Student: The target is the sigma subunit of glutamate mutase from Alphaproteobacteria, possibly just one domain of it.

Its sequence is: MVDNAALPRATGAAINKTLITGVIGSDTHIVGNRILSIALENAGFKVIALGALTPAADFIKAAIETAADAILVSSLYGLGELDCRGFREQCIEAGLDDILLYVGGNLVVGKRSWEETERTFLGMGFDRAFPPGTRTDAVIDALNCDFTTRSALVSST

The starting design, a 64-residue minibinder, is: SNYTEEEMMKILDEILDEFKKVGLSKEILEELDKILDFQDSGKYESFDEFVEDLREVLEKFKNR

Structure prediction before any mutation:
Amino acid sequence: MVDNAALPRATGAAINKTLITGVIGSDTHIVGNRILSIALENAGFKVIALGALTPAADFIKAAIETAADAILVSSLYGLGELDCRGFREQCIEAGLDDILLYVGGNLVVGKRSWEETERTFLGMGFDRAFPPGTRTDAVIDALNCDFTTRSALVSST
Amino acid sequence: SNYTEEEMMKILDEILDEFKKVGLSKEILEELDKILDFQDSGKYESFDEFVEDLREVLEKFKNR
């Protein structure tokens, strides 16, 4: 019997994983990112919430300092492609080659389709891009899925 | 009315701390998603209007 009112929780390989959250670049729209961060903590993740106005270097510094397992980037006012360009390369240069890297928020610019937008962010090296309006439970489910997949691959080597 | 950016952030921090104390149930998140969609669509006319909607959700769930 499933309780549809209950939020998903960190399960299996995702339990106690450390996540970095923040709003990239010059963006000051923090409420959605703060709500996401609180929901992730309630799900059982350890969350380092950087807040708004966070350059890529600050995400990476925090991830190194905390030995984080994932970086979750929010971009809310239309500059996400510019602000996120080079993010994966910076992670690689810092020794975070395979860190789980998500982006979400108001990512669609102009008349672009979601399919085109998603391809752009995945092409930059994000592991997932979330369409506008993605709910917190979808993000938690994605984290559970991806940590499970990565744990299986690491254990088999 | 007229807030500095620092004042707006402090008000939001206080409200968000209250949500953390209450706990973010699925029902609360559904209400907050509506507010965030409205804000992202540019439909709030003022910061006070946005804050009032946040506080209404908070009070609805604090009192149960």
């Amino acid at each position: 019997m499933v309780d549809n009112a209950a939020l998903p929780r960190a399960t299996g390989a995702a339990i106690n994983k450390t996540l970095i959250t923040g709003v990239i670049g010059s963006d000051t729209h923090i409420v959605g990112n703060r709500i996401l961060s609180i929901a992730l903590e309630n799900a059982g993740f350890k969350v380092i919430a950087l807040g708004a106005l966070t350059p890529a270097a600050d995400f990476i510094k925090a991830a190194i300092e905390t030995a984080a397992d994932a970086i979750l980037v929010s971009s809310l006012y239309g500059l996400g492609e510019l602000d996120c360009r080079g993010f994966r390369e910076q992670c690689i240069e810092a020794g975070l080659d395979d860190i789980l890297l998500y982006v979400g928020g108001n990512l669609v610019v102009g008349k672009r389709s979601w399919e085109e937008t998603e391809r752009t962010f995945l092409g930059m090296g994000f592991d997932r891009a979330f369409p506008p309006g993605t709910r917190t439970d979808a993000v938690i489910d994605a984290l559970n899925c991806d940590f499970t997949t990565r744990s299986a691959l690491v254990s088999s080597t | 009315s007229n807030y500095t950016e620092e004042e707006m952030m402090k008000i939001l921090d206080e409200i968000l701390d209250e949500f953390k104390k209450v706990g973010l149930s699925k029902e609360i998140l559904e209400e907050l998603d509506k507010i965030l969609d409205f804000q992202d669509s540019g439909k709030y006319e003022s910061f006070d209007e946005f804050v009032e909607d946040l506080r209404e959700v908070l009070e609805k769930f604090k009192n149960r």

What does the site look like?

Tutor: It is mostly helical. The target's I30, V31, I35 and I38 offer a hydrophobic surface, with charged R34 and E41 alongside and the loop residues A52, L53 and R135 nearby. The binder meets it with three helices and a loop. Every structure and binding effect we discuss is inferred by computation, not observed.

Student: Take the best design so far as the incumbent. Does L12A, in the binder's first helix, reduce predicted affinity?

Tutor: No, it stays about the same, and the incumbent is kept. Leucine rests against the target's V31, which alanine hardly reaches. Elsewhere, binder L24 loses target I35, but binder L36 picks it up and binder K26 forms a salt bridge with target D137. These shifts may offset the smaller side chain.

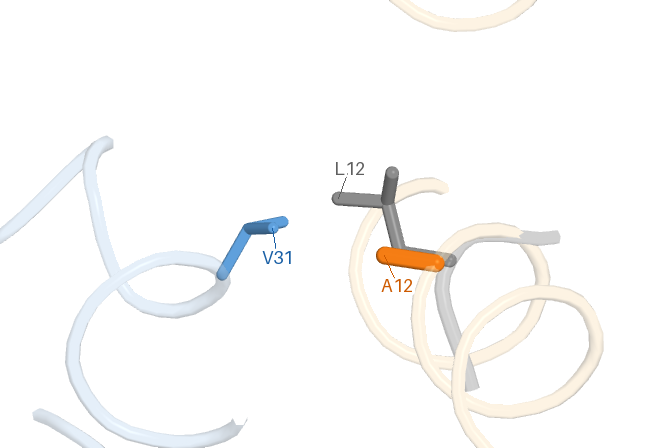
L12A beside the target's V31, with the old side chain gray, the new one orange and target residues blue. Dashes in these pictures mark polar contacts in a single prediction; some don't hold up in repeat predictions, and the text doesn't count them.

Student: Is the K20L mutant expected to bind more tightly than the incumbent?

Tutor: No, less tightly. This first-helix lysine lays its carbon chain on the target's I38 and pairs its charge with E41. Leucine cannot make that salt bridge, a plausible cause, though the mutant has no reliable pose to inspect.

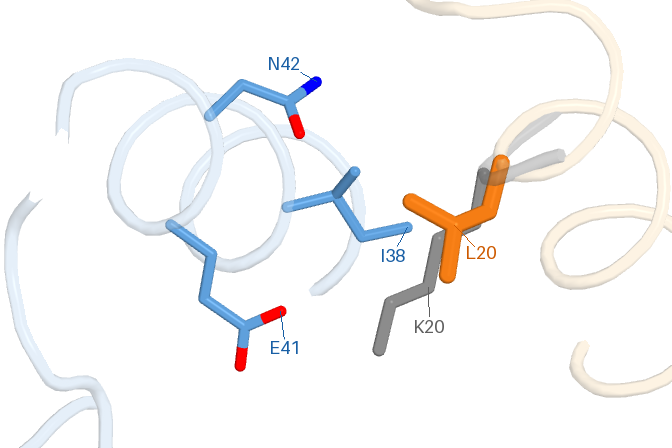
K20L with the target's I38, E41 and N42.

Student: Is F50R, in the third helix, tolerated without loss of predicted affinity?

Tutor: No, the modelled loss is large. Phenylalanine packs against the target's V31, and with arginine the binder cannot be placed confidently. A charge is probably costly in this oily spot, and may also disturb the binder's own core.

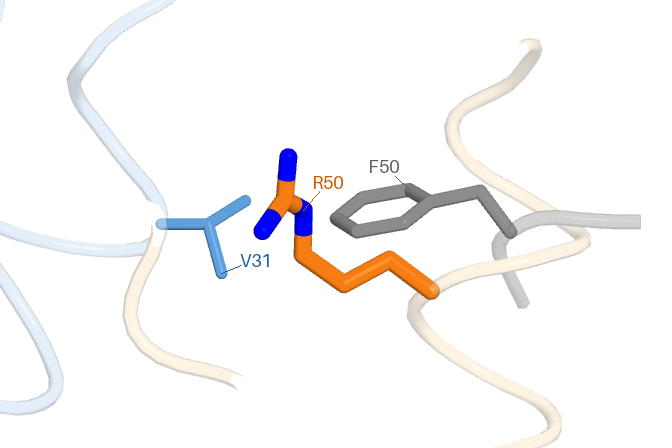
F50R near the target's V31.

Student: Which way does L24M, in the binder's loop, shift affinity?

Tutor: Downward, by prediction. Leucine nestles among the target's I35, I38 and A39, whereas the mutant's pose is uncertain. Methionine is hydrophobic too, so leucine's compact, branched shape may matter.

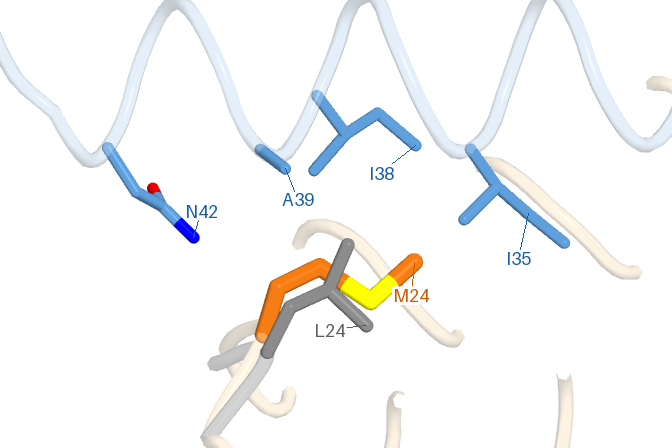
L24M with the target's I35, I38, A39 and N42.

Student: I only have budget for mutants predicted to improve binding. Does L24F qualify?

Tutor: It doesn't; computed binding goes down. No trustworthy pose emerges, but a rigid ring may fit poorly where leucine meets the target's I35, I38 and A39.

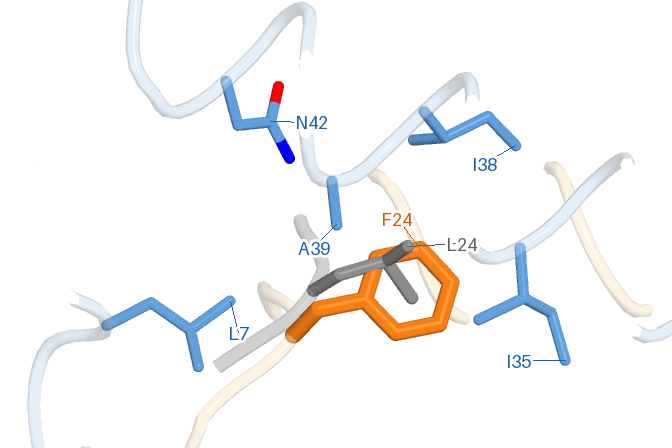
L24F with the target's L7, I35, I38, A39 and N42.

Student: Does L24R reduce affinity?

Tutor: Yes, it is predicted to, and the pose is again unresolved. Arginine brings a charge to the same nonpolar patch. Since methionine and phenylalanine also fall short, the common problem may be losing leucine's fit. The starting design remains the incumbent.

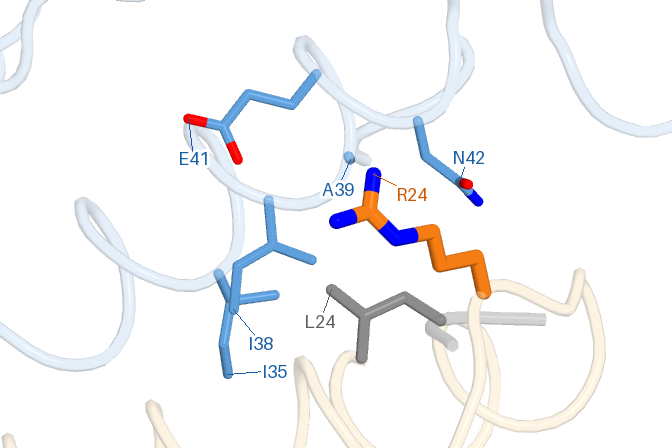
L24R with the target's I35, I38, A39, E41 and N42.

Student: Does the M9I mutant, changed in the first helix, bind more tightly in the model?

Tutor: Yes, more tightly, and it becomes the incumbent. Methionine touches only the target's I30, while isoleucine reaches T28, I30, A52 and L53. Binder E5 also settles against target T28. The branched side chain seems to fill this largely hydrophobic corner better.

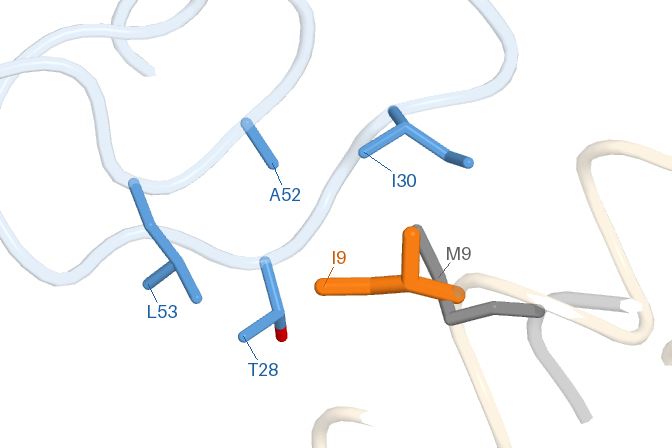
M9I with the target's T28, I30, A52 and L53.

Student: Is L36I, in the second helix, tolerated?

Tutor: No, predicted affinity is lost, so we keep leucine. Both isomers contact the target's V31. Binder L16 gains target I35, while binder I9 loses target I30. Branching next to the backbone may suit this helix less well, but the contacts don't clearly explain the drop.

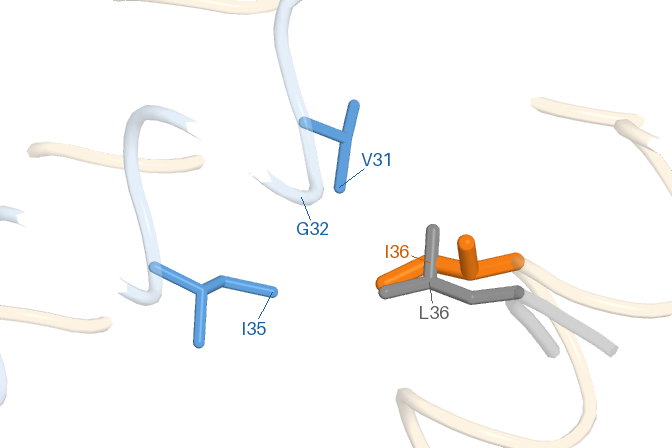
L36I with the target's V31, G32 and I35.

Student: Predict the direction for L16Y, in the first helix.

Tutor: Steeply downward; affinity likely drops a great deal. Leucine lies against the target's I30, V31 and R34, in the middle of the interface. Tyrosine gives no dependable pose, and I suspect its bulky, hydroxyl-tipped ring cannot be accommodated there.

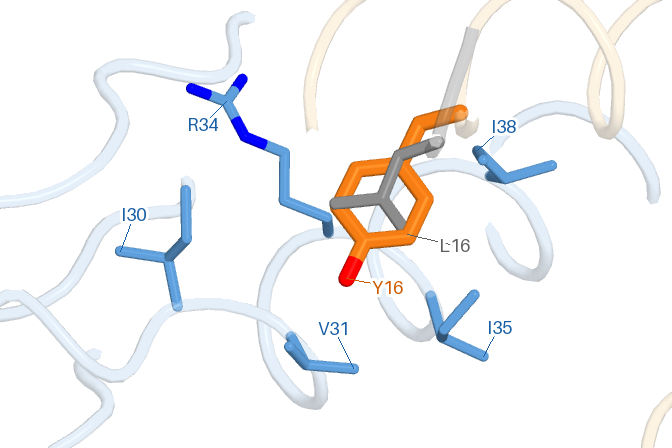
L16Y with the target's I30, V31, R34, I35 and I38.

Student: Does K20R earn a place in my budget?

Tutor: It doesn't; predicted binding falls sharply. Lysine's contacts with the target's I38 and E41 give way to an uncertain pose. Arginine keeps the positive charge and could in principle do both jobs, so the contacts leave this unexplained.

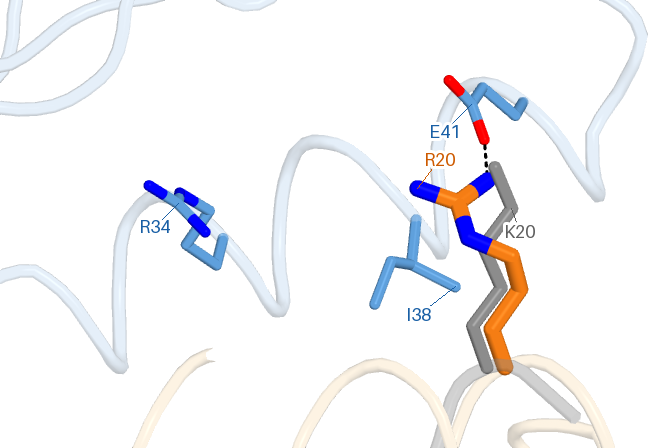
K20R with the target's R34, I38 and E41.

Student: Does D33Y, in the second helix, reduce affinity?

Tutor: No, it raises predicted affinity greatly, giving a new incumbent that also carries M9I. Aspartate forms a salt bridge with the target's R135. Tyrosine instead packs against R135 and hydrogen-bonds to the backbone of T136, although binder I9 loses target I30. An arginine offers a broad surface as well as a charge, and covering it while anchoring to the backbone apparently outweighs an ion pair that water competes for.

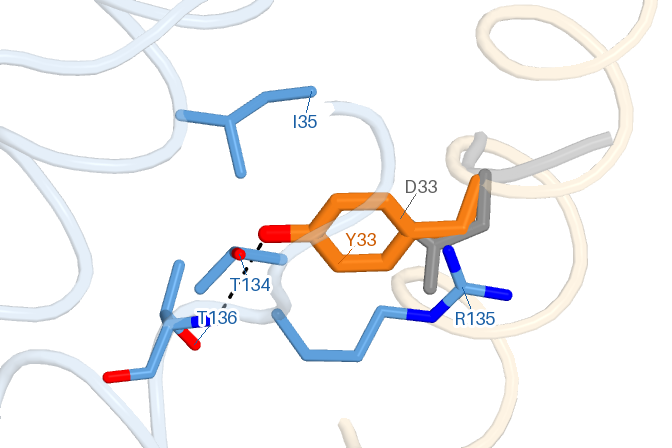
D33Y with the target's I35, T134, R135 and T136.

Student: Is the I9D mutant expected to bind more tightly than this incumbent?

Tutor: No, less tightly. Isoleucine here contacts the target's T28 and L53, while aspartate holds no lasting contact, and binder L12 loses target I30. A short, charged side chain presumably prefers water to this corner.

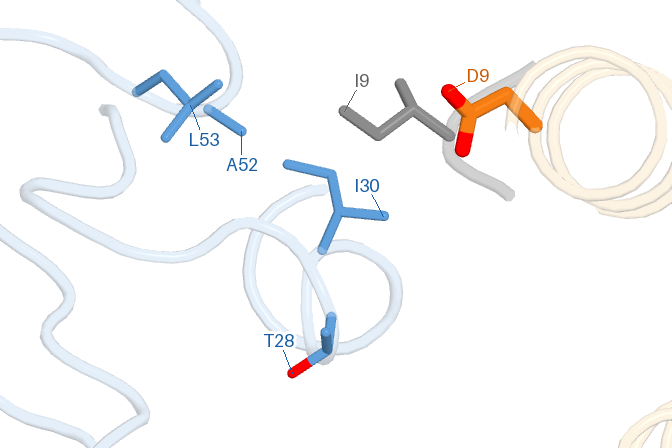
I9D with the target's T28, I30, A52 and L53.

Student: Is L16M tolerated without loss of affinity?

Tutor: Yes, and predicted affinity even improves, so it joins M9I and D33Y in the incumbent. Methionine keeps leucine's contacts with the target's V31 and R34 but gives up I30, and binder D13 gains a backbone hydrogen bond with target R34. A slim, flexible chain may let the helix settle more comfortably, which would also fit tyrosine's poor showing.

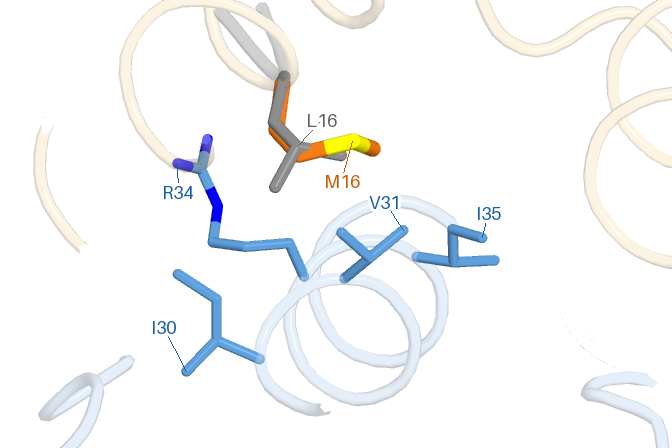
L16M with the target's I30, V31, R34 and I35.

Student: Which way does S41A, in the second helix, move affinity?

Tutor: Neither way; it is likely about unchanged, and serine stays. Neither residue makes a persistent contact with the target, so there is little to gain or lose at the interface.

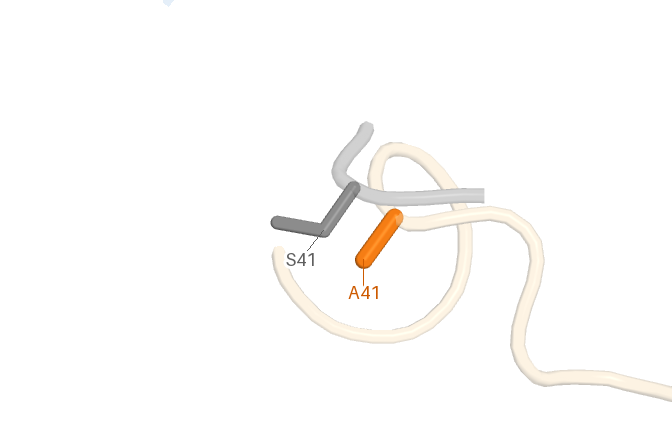
S41A, with no target residue close enough to be drawn.

Student: Does K20R qualify for my budget when made on the current incumbent?

Tutor: It doesn't; predicted binding is flat, and lysine stays. This time arginine reproduces both the packing on the target's I38 and the salt bridge with E41. Perhaps D33Y and L16M steady the complex enough to absorb the substitution. An outcome can depend on its background.

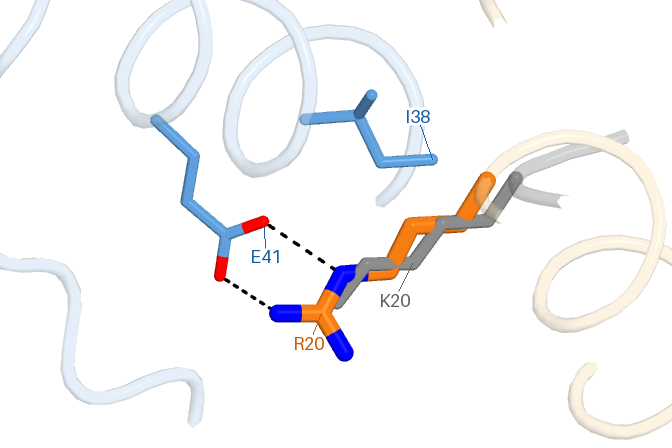
K20R with the target's I38 and E41.

Student: Does D13N, in the first helix, reduce affinity?

Tutor: No, the model leaves it roughly as is, and aspartate is kept. Asparagine loses the packing on the target's I30, retains the backbone hydrogen bond with R34, and replaces the salt bridge to R34 with a hydrogen bond. A neutral polar partner seems sufficient, possibly because binder D17 is also placed to pair with that arginine.

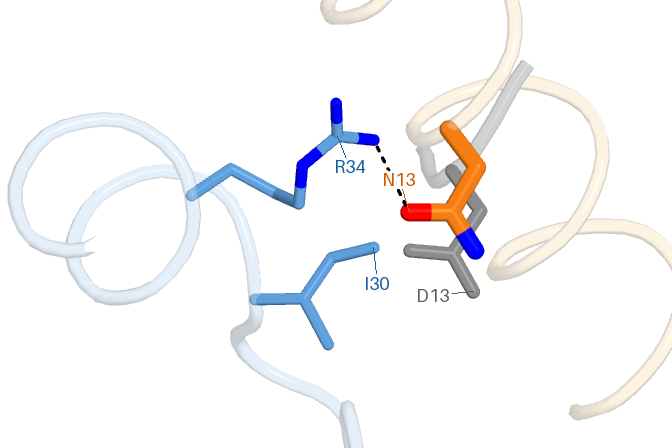
D13N with the target's I30 and R34.

Student: With L16M now present, does the I9D mutant bind more tightly than the incumbent?

Tutor: No, it is again predicted to bind less tightly. Isoleucine packs against the target's I30, A52 and L53, whereas aspartate only grazes D27 and A52. Binder D13 also loses its backbone hydrogen bond with target R34. Lost hydrophobic packing is the likely cause in both backgrounds, and repulsion from D27 may add to it.

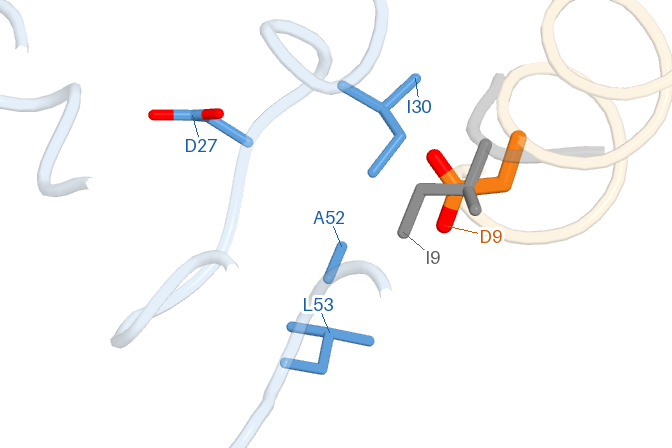
I9D with the target's D27, I30, A52 and L53.

Student: Which design is best overall?

Tutor: The one carrying M9I, D33Y and L16M. It is predicted to bind far better than the start, with a confidently modelled interface.

Its sequence is: SNYTEEEMIKILDEIMDEFKKVGLSKEILEELYKILDFQDSGKYESFDEFVEDLREVLEKFKNR

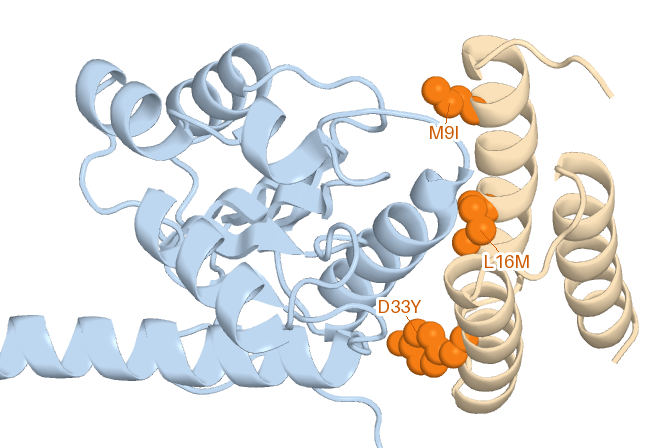
The whole final complex, with the target pale blue, the binder pale orange and the side chains that differ from the start as orange spheres.

Student: So what does this target want from a binder?

Tutor: The predictions favor well-fitted hydrophobic side chains on its nonpolar surface. In the binder, that means isoleucine at 9 for the target's I30, A52 and L53, flexible methionine at 16 for V31 and R34, leucine at 24 for I35 and I38, and leucine at 36 and phenylalanine at 50 for V31. Position 12 can be smaller, at least in the starting design.

Around that surface, they favor tyrosine at 33 against the target's R135 and T136, a long positive side chain at 20 for I38 and E41, with lysine the safer choice, and aspartate or asparagine at 13 for R34. Binder D17, D37 and D40 meet target R34, R135 and N106 respectively, though no substitution tests their worth.

They argue against aspartate at 9, arginine at 50, tyrosine at 16, leucine at 20, isoleucine at 36, and methionine, phenylalanine or arginine at 24. Hydrophobicity alone is not enough here, because the shape also has to suit the position.